Scientist: The target is a GLPGLI family protein from Chitinophagaceae: MKPLFLFFFLITSFSLAAQQQYIGLTTGQVKRHMRSYIKFYKYTMFTMEEKKNEISYLLREDKVQHTDFKYEFDPKGKCIASGVYGNCLQCIERDLNLVLKKDRYGWVKINDSTWLSSYRRSLQMTMKKNVGEGFMYGLDIRKMIWSRTWYNDRIAGKI
The starting minibinder is: MDRRRIFFRYSPNNTLEVQYTRYNDDGSPDPRRFSIPAPSDDPDEAIDLLLEFAERFERLFRR

Computed backbone of the complex, before any changes:
């Protein structure tokens, strides 16, 4: 007799721990995922800040190194942007590489810092520098509204 | 909707510390702090209690 439920449970938990992007999820769902993230990585010190259409989690790895996770929501309460910000370039590049390796969105690199998903997924990913608010680097994934013409031109390098 | 900020820490002195900040109309912070003895010597259990505490504070101060 196989413990099939235990196997499914482990797979689901593994996926949650690797996920930093919660686009399409509600505020409550994002909070639940971030609580799981904080628990999995055993953060004993963190700050949550909530504004009208934004939630952020400042997680401290030590006194020097900390990471900010920011999520933006549309008026219906659905997540439309996800960002991770820090001062460790290698850490942010690792996050980028994980997103590209587990590619379910059809990422196409269009310049040194920007990727577009497939047309129907409507996502833009941006590697940012000189972010501000005490952070040098960031990785931002956000929902876009584009036409087929604009998308094709952007992918082709015409704009 | 009010901007709010909640800080949590499991302290080396074996305490759970919470600071909840609301913001006045002029943008100045209005923080409230309290701490309790950590209810467990087990760090994994203390993290679970911290996260439950965080959830309860978010519900109480949602407005």
């Amino acid at each position: 007799m196989k413990p099939l439920f235990l196997f499914f449970f482990l797979i689901t938990s593994f996926s949650l721990a690797a996920q930093q992007q919660y686009i399409g999820l509600t505020t409550g769902q994002v909070k639940r995922h971030m609580r799981s993230y904080i628990k999995f990585y055993k953060y004993t010190m963190f700050t949550m800040e909530e504004k009208k259409n934004e939630i952020s989690y400042l997680l401290r790895e030590d006194k020097v190194q900390h990471t900010d996770f920011k999520y933006e929501f549309d008026p219906k309460g659905k997540c439309i942007a996800s960002g991770v910000y820090g001062n460790c370039l290698q850490c942010i590049e690792r996050d980028l590489n994980l997103v590209l390796k587990k590619d379910r969105y059809g990422w196409v690199k269009i310049n040194d810092s920007t990727w577009l998903s497939s047309y129907r997924r409507s996502l833009q990913m941006t590697m940012k520098k000189n972010v501000g608010e005490g952070f040098m680097y960031g990785l931002d994934i956000r929902k876009m509204i584009w036409s087929r013409t604009w998308y094709n031109d952007r992918i082709a390098g015409k704009i | 909707m009010d901007r709010r900020r909640i800080f949590f820490r499991y302290s080396p002195n074996n305490t759970l510390e919470v600071q909840y900040t609301r913001y006045n109309d002029d943008g100045s912070p209005d923080p409230r702090r309290f701490s309790i003895p950590a209810p467990s010597d087990d760090p994994d259990e203390a993290i679970d209690l911290l996260l439950e505490f965080a959830e309860r504070f978010e519900r109480l101060f949602r407005r």

Colleague: All structures and binding outcomes here are computed predictions, not measurements.

Scientist: The first trial makes binder substitutions F8I and R56K. F8, in the first strand, packs against target F46 and hydrogen-bonds to its backbone; helical R56 has no regular contact. By your best estimate, does binding strengthen, weaken or hold?

Colleague: It weakens greatly, by this estimate, with no reliable placement on the target. Isoleucine's branching near the backbone may fit poorly against F46, though R56K could contribute.

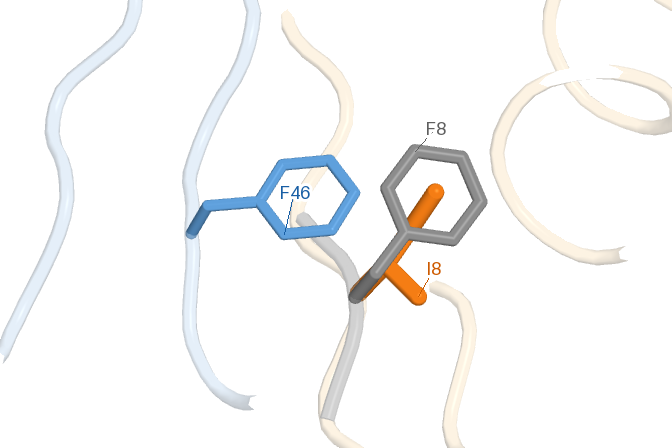
F8I beside target F46, with the old side chain gray, the new one orange and target residues blue. Dashes in these pictures mark polar contacts in a single prediction; the discussion ignores those that don't recur across predictions.

Scientist: Say what D44S and E55D, both in the binder's helix, do to the interaction. D44 forms a salt bridge with target K42, and E55 grazes target R35.

Colleague: They tighten the predicted interaction, making this the reference. S44 only brushes target K39 and K42, D55 has no lasting contact, and binder R5 gains a salt bridge to target E49. The K42 bridge seems dispensable, but the contacts don't clearly explain the gain.

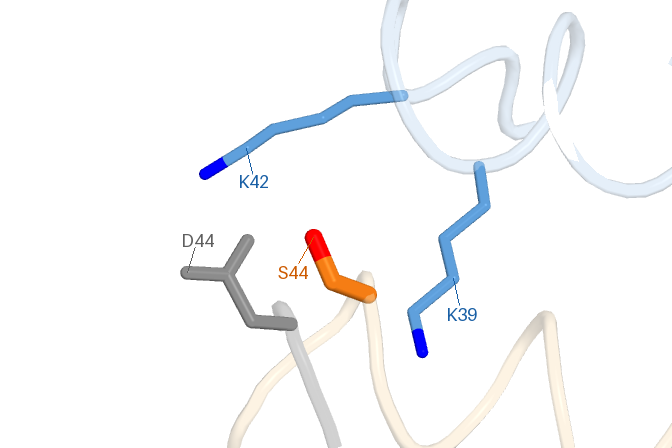
D44S with target K39 and K42.

Scientist: Suppose someone swapped in M1K and R9Y. Terminal M1 lies against target K51 and K52, and strand residue R9 against target M45. An upgrade?

Colleague: No, a large predicted downgrade, with no convincing complex. Lysine might be repelled by the target lysines, or tyrosine might sit awkwardly on M45.

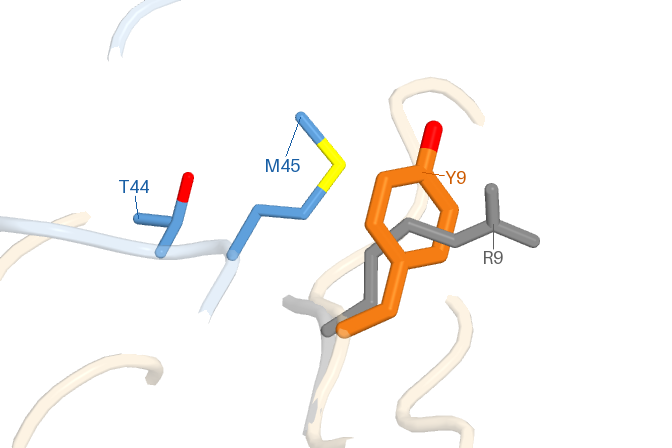
R9Y with target T44 and M45.

Scientist: What is your estimate for R4Y with R5E? In the first strand, R4 makes a backbone hydrogen bond and a salt bridge with target E50. R5 contacts target T47 and bridges to E49.

Colleague: Binding weakens, by this estimate. Y4 keeps the backbone bond, adds another hydrogen bond to E50 and touches target M48, while E5 puts negative charge beside E49. Losing both salt bridges to these glutamates probably hurts.

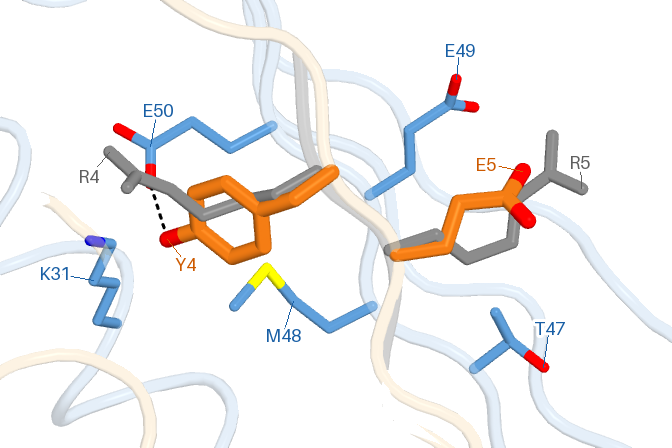
R4Y and R5E with target K31, T47, M48, E49 and E50.

Scientist: What do M1L and R5K do? They replace the methionine on target K51 and K52 and the arginine bridging to target E49.

Colleague: They loosen the modelled interaction. L1 slips off the lysines, and K5 still touches T47 and E49 but forms no salt bridge. Positive charge alone may not replace arginine, although the lost M1 contacts could also matter.

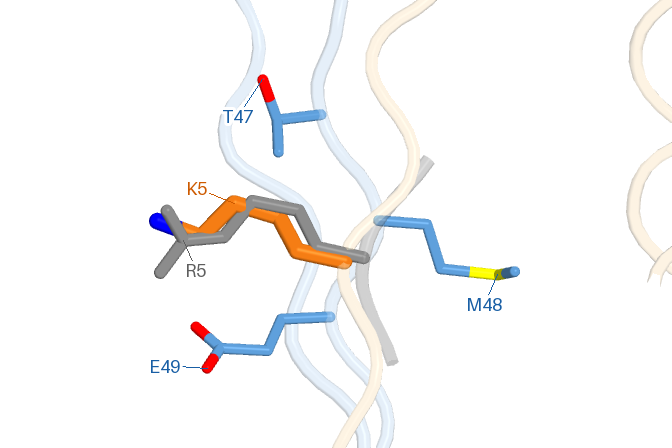
R5K with target T47, M48 and E49.

Scientist: Would R5Y with Y23M be an upgrade? R5 lies across target T47 and E49, and Y23, in the binder's second strand, just reaches E49.

Colleague: No, a severe predicted downgrade, leaving no trustworthy binding arrangement. Both changes alter the surface facing E49, so I can't separate their effects.

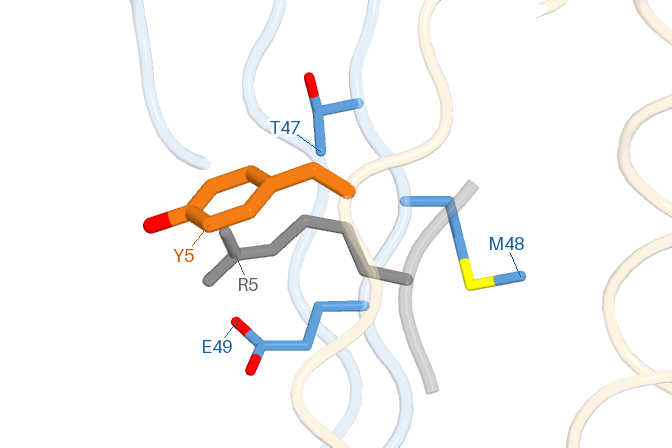
R5Y with target T47, M48 and E49.

Scientist: How would you call F8M with D48E? F8 rests on target F46, and helical D48 forms salt bridges with target R35 and K39.

Colleague: Binding strengthens, by this estimate, and both substitutions enter the reference. M8 preserves the backbone bond and packing with F46. E48 lies against R35 and K39, bridging only to K39. Flexible methionine may fit where isoleucine perhaps could not, or glutamate's extra reach may help.

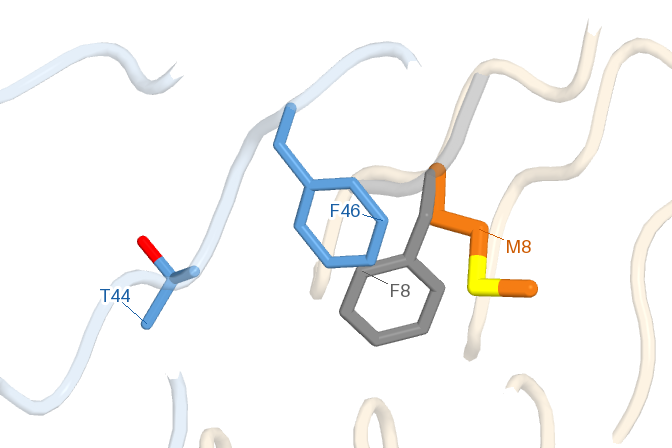
F8M with target T44 and F46.

Scientist: Say what D2T and R5A do. Loop residue D2 skims target E50, and R5 now simply packs against target T47 and E49.

Colleague: The predicted interaction loosens. T2 still skims E50, while A5 touches E49 but loses T47. Every replacement of R5 so far accompanies a decline, suggesting that arginine's reach and charge suit this spot, though none comes alone.

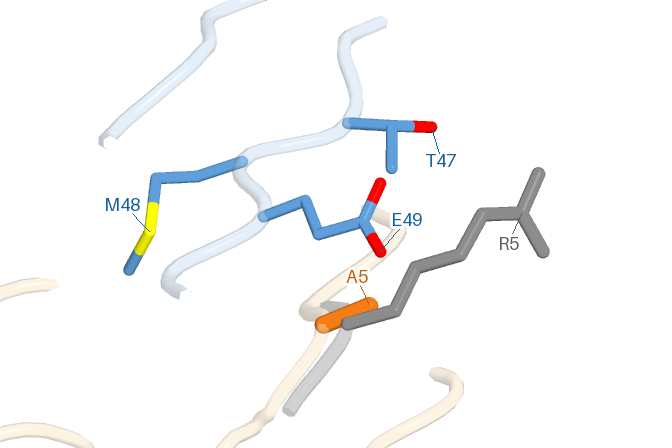
R5A with target T47, M48 and E49.

Scientist: Suppose R4Y came with E48P. R4 bridges to target E50 but sits near positive target K31; E48 contacts target R35 and bridges to K39. An upgrade?

Colleague: No, a predicted downgrade. Y4 hydrogen-bonds to E50, and P48 hardly reaches K39. Both salt bridges vanish, and proline may distort the helix, consistent with the shifted contacts of its neighbors.

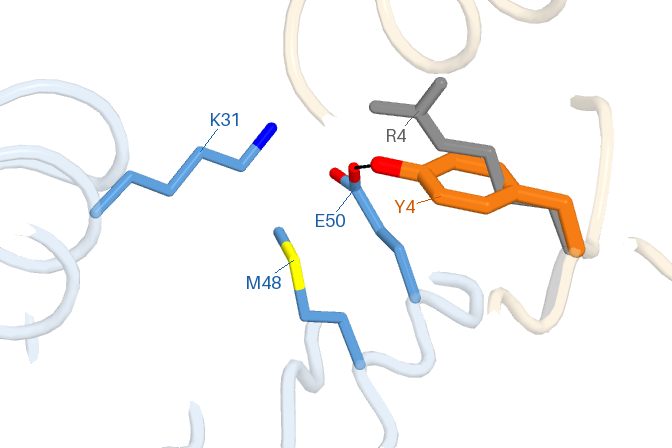
R4Y with target K31, M48 and E50.

Scientist: What do you expect from R4N with E52F? R4 pairs with target E50, and helical E52 rests against target R35.

Colleague: Much weaker binding, by this estimate, with no dependable complex. Each substitution removes a charge facing an opposite one on the target, so either could be responsible.

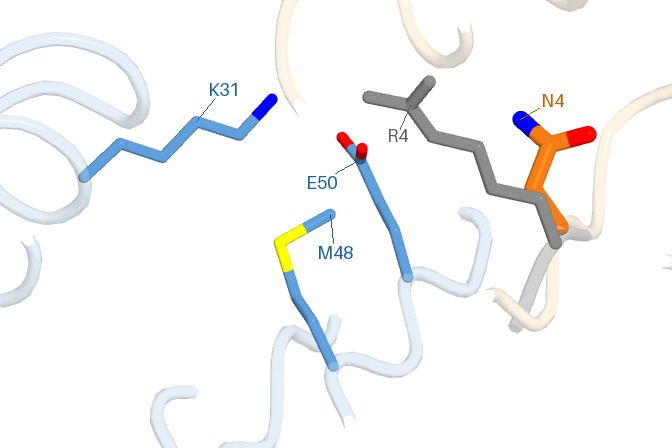
R4N with target K31, M48 and E50.

Scientist: And what do F7L and D55F do? Strand residue F7 lies on target M45, and helical D55 now forms salt bridges with target K31 and R35.

Colleague: They loosen the predicted interaction drastically, and the binder finds no clear placement. Phenylalanine cannot replace those salt bridges, and leucine may cover M45 less well than an aromatic ring.

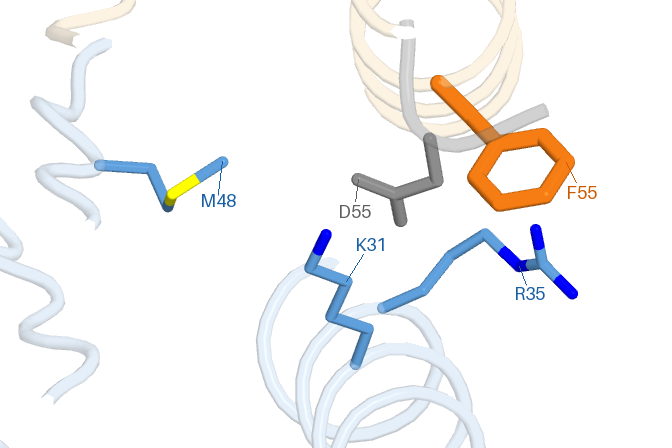
D55F with target K31, R35 and M48.

Scientist: Would D42L with P43A be an upgrade? D42, in the loop before the binder's helix, makes no consistent contact. P43, at the helix's start, grazes target T44.

Colleague: Yes, a large predicted upgrade, and the new reference. Neither new residue contacts the target steadily, and binder I47 loses its packing on T44, so contacts don't explain it. The pair might help the helix settle against the binder's own strands.

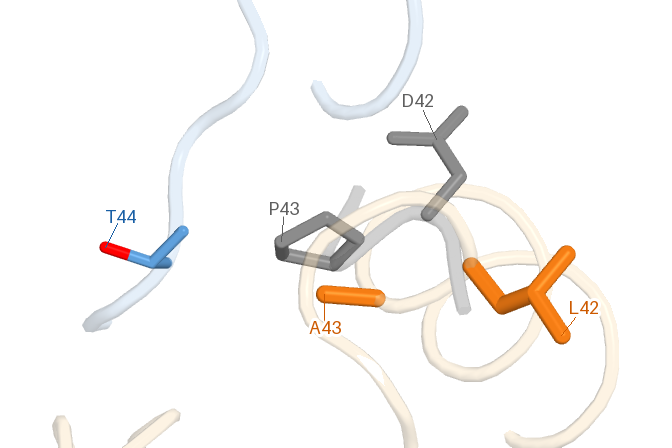
P43A and D42L with target T44.

Scientist: What is your estimate for L51M with F61L? Both are helical: L51 packs against target R35 and F46, while F61 stays clear of the target.

Colleague: Binding is roughly preserved, by this estimate, so the reference stays. M51 keeps both contacts and adds target M48, L61 remains clear, and binder D55 loses its bridge to target K31. Position 51 seems to accept either hydrophobic side chain.

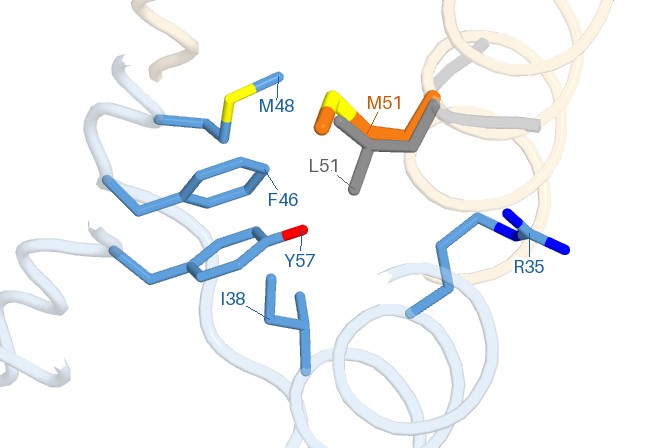
L51M with target R35, I38, F46, M48 and Y57.

Scientist: Say what E48D and E58I do. E48 bridges to target K39, and E58, farther along the helix, sits near the like charge of target E50.

Colleague: They loosen the modelled interaction sharply, leaving no credible complex. Aspartate served at 48 in earlier references, which casts suspicion on E58I, although the surroundings have since changed.

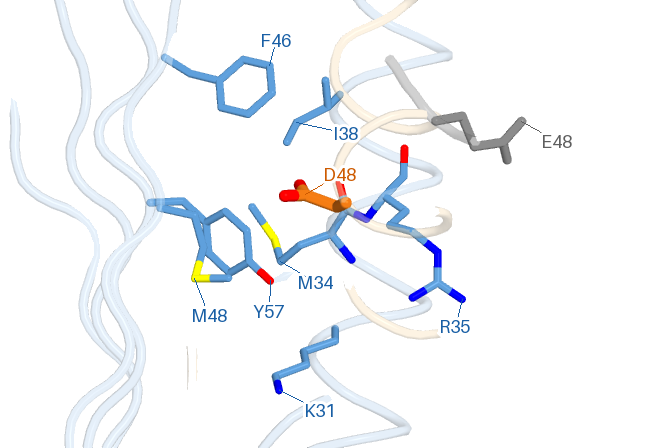
E48D, with the variant laid onto the earlier design's pose, near target K31, M34, R35, I38, F46, M48 and Y57.

Scientist: Suppose E58I came with S35P instead. E58 neighbors target E50, and S35, in the third strand, has no persistent contact. An upgrade?

Colleague: No, a steep predicted downgrade, again without a reliable placement. Proline could disrupt the strand, but E58I is common to both declines. E58 may help despite E50, perhaps through target K31, its salt-bridge partner in the starting design.

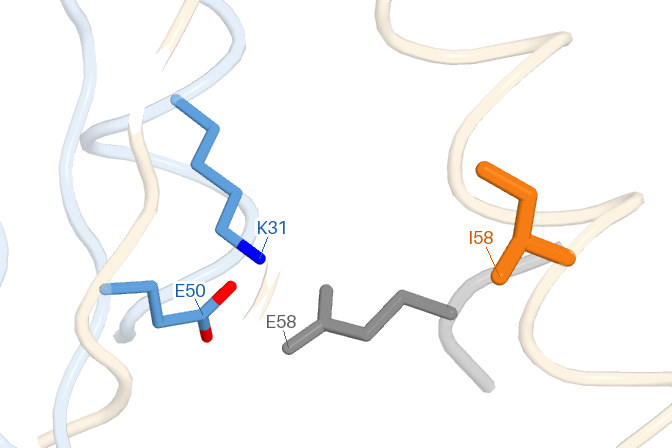
E58I, with the variant laid onto the earlier design's pose, near target K31 and E50.

Scientist: How would you call E45W with E48Q? Both helical glutamates touch target K39, E48 through a salt bridge.

Colleague: Binding weakens, by this estimate, and the binder adopts a different pose. W45 has no stable contact, while Q48 hydrogen-bonds to target Y119 and the backbone of W146 and packs against I145. Removing both acids near K39 may release the helix from its original site.

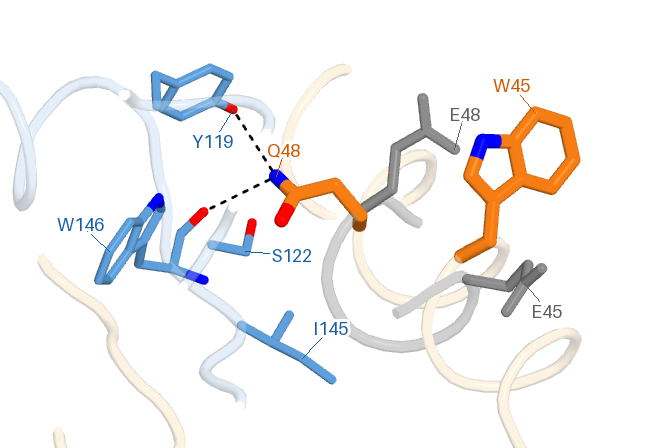
E48Q and E45W, with the old binder laid onto the new pose, near target Y119, S122, I145 and W146.

Scientist: Which design comes out best overall?

Colleague: The reference carrying F8M, D42L, P43A, D44S, D48E and E55D, predicted to bind far better than the start, with a confidently modelled interface: MDRRRIFMRYSPNNTLEVQYTRYNDDGSPDPRRFSIPAPSDLASEAIELLLEFADRFERLFRR

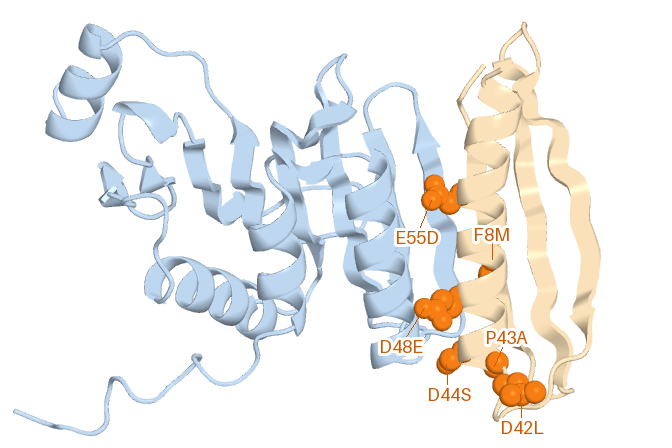
The final complex, with the target pale blue, the binder pale orange and side chains that differ from the start as orange spheres.

Scientist: So what does this target want from a binder?

Colleague: The predictions favor a strand paired alongside the target's own, with backbone hydrogen bonds from binder R4, I6, M8 and Y10 to target E50, M48, F46 and T44. They favor arginines at binder positions 3 to 5 near target E49 and E50, with F7 and R9 against target M45. Binder M8, I47 and leucine or methionine at 51 provide hydrophobic cover for target F46.

On the binder's helix, they favor acids at 45, 48, 52 and 55 facing target K39, R35 and K31, along with retaining E58. Leucine and alanine at 42 and 43 are favored together, despite lacking steady contacts.

Because the substitutions come in pairs, individual effects remain uncertain. Still, the predictions argue against replacing R4 or R5, putting isoleucine at 8 or 58, introducing proline within the helix or a strand, and trading the helix's acids for bulky aromatics.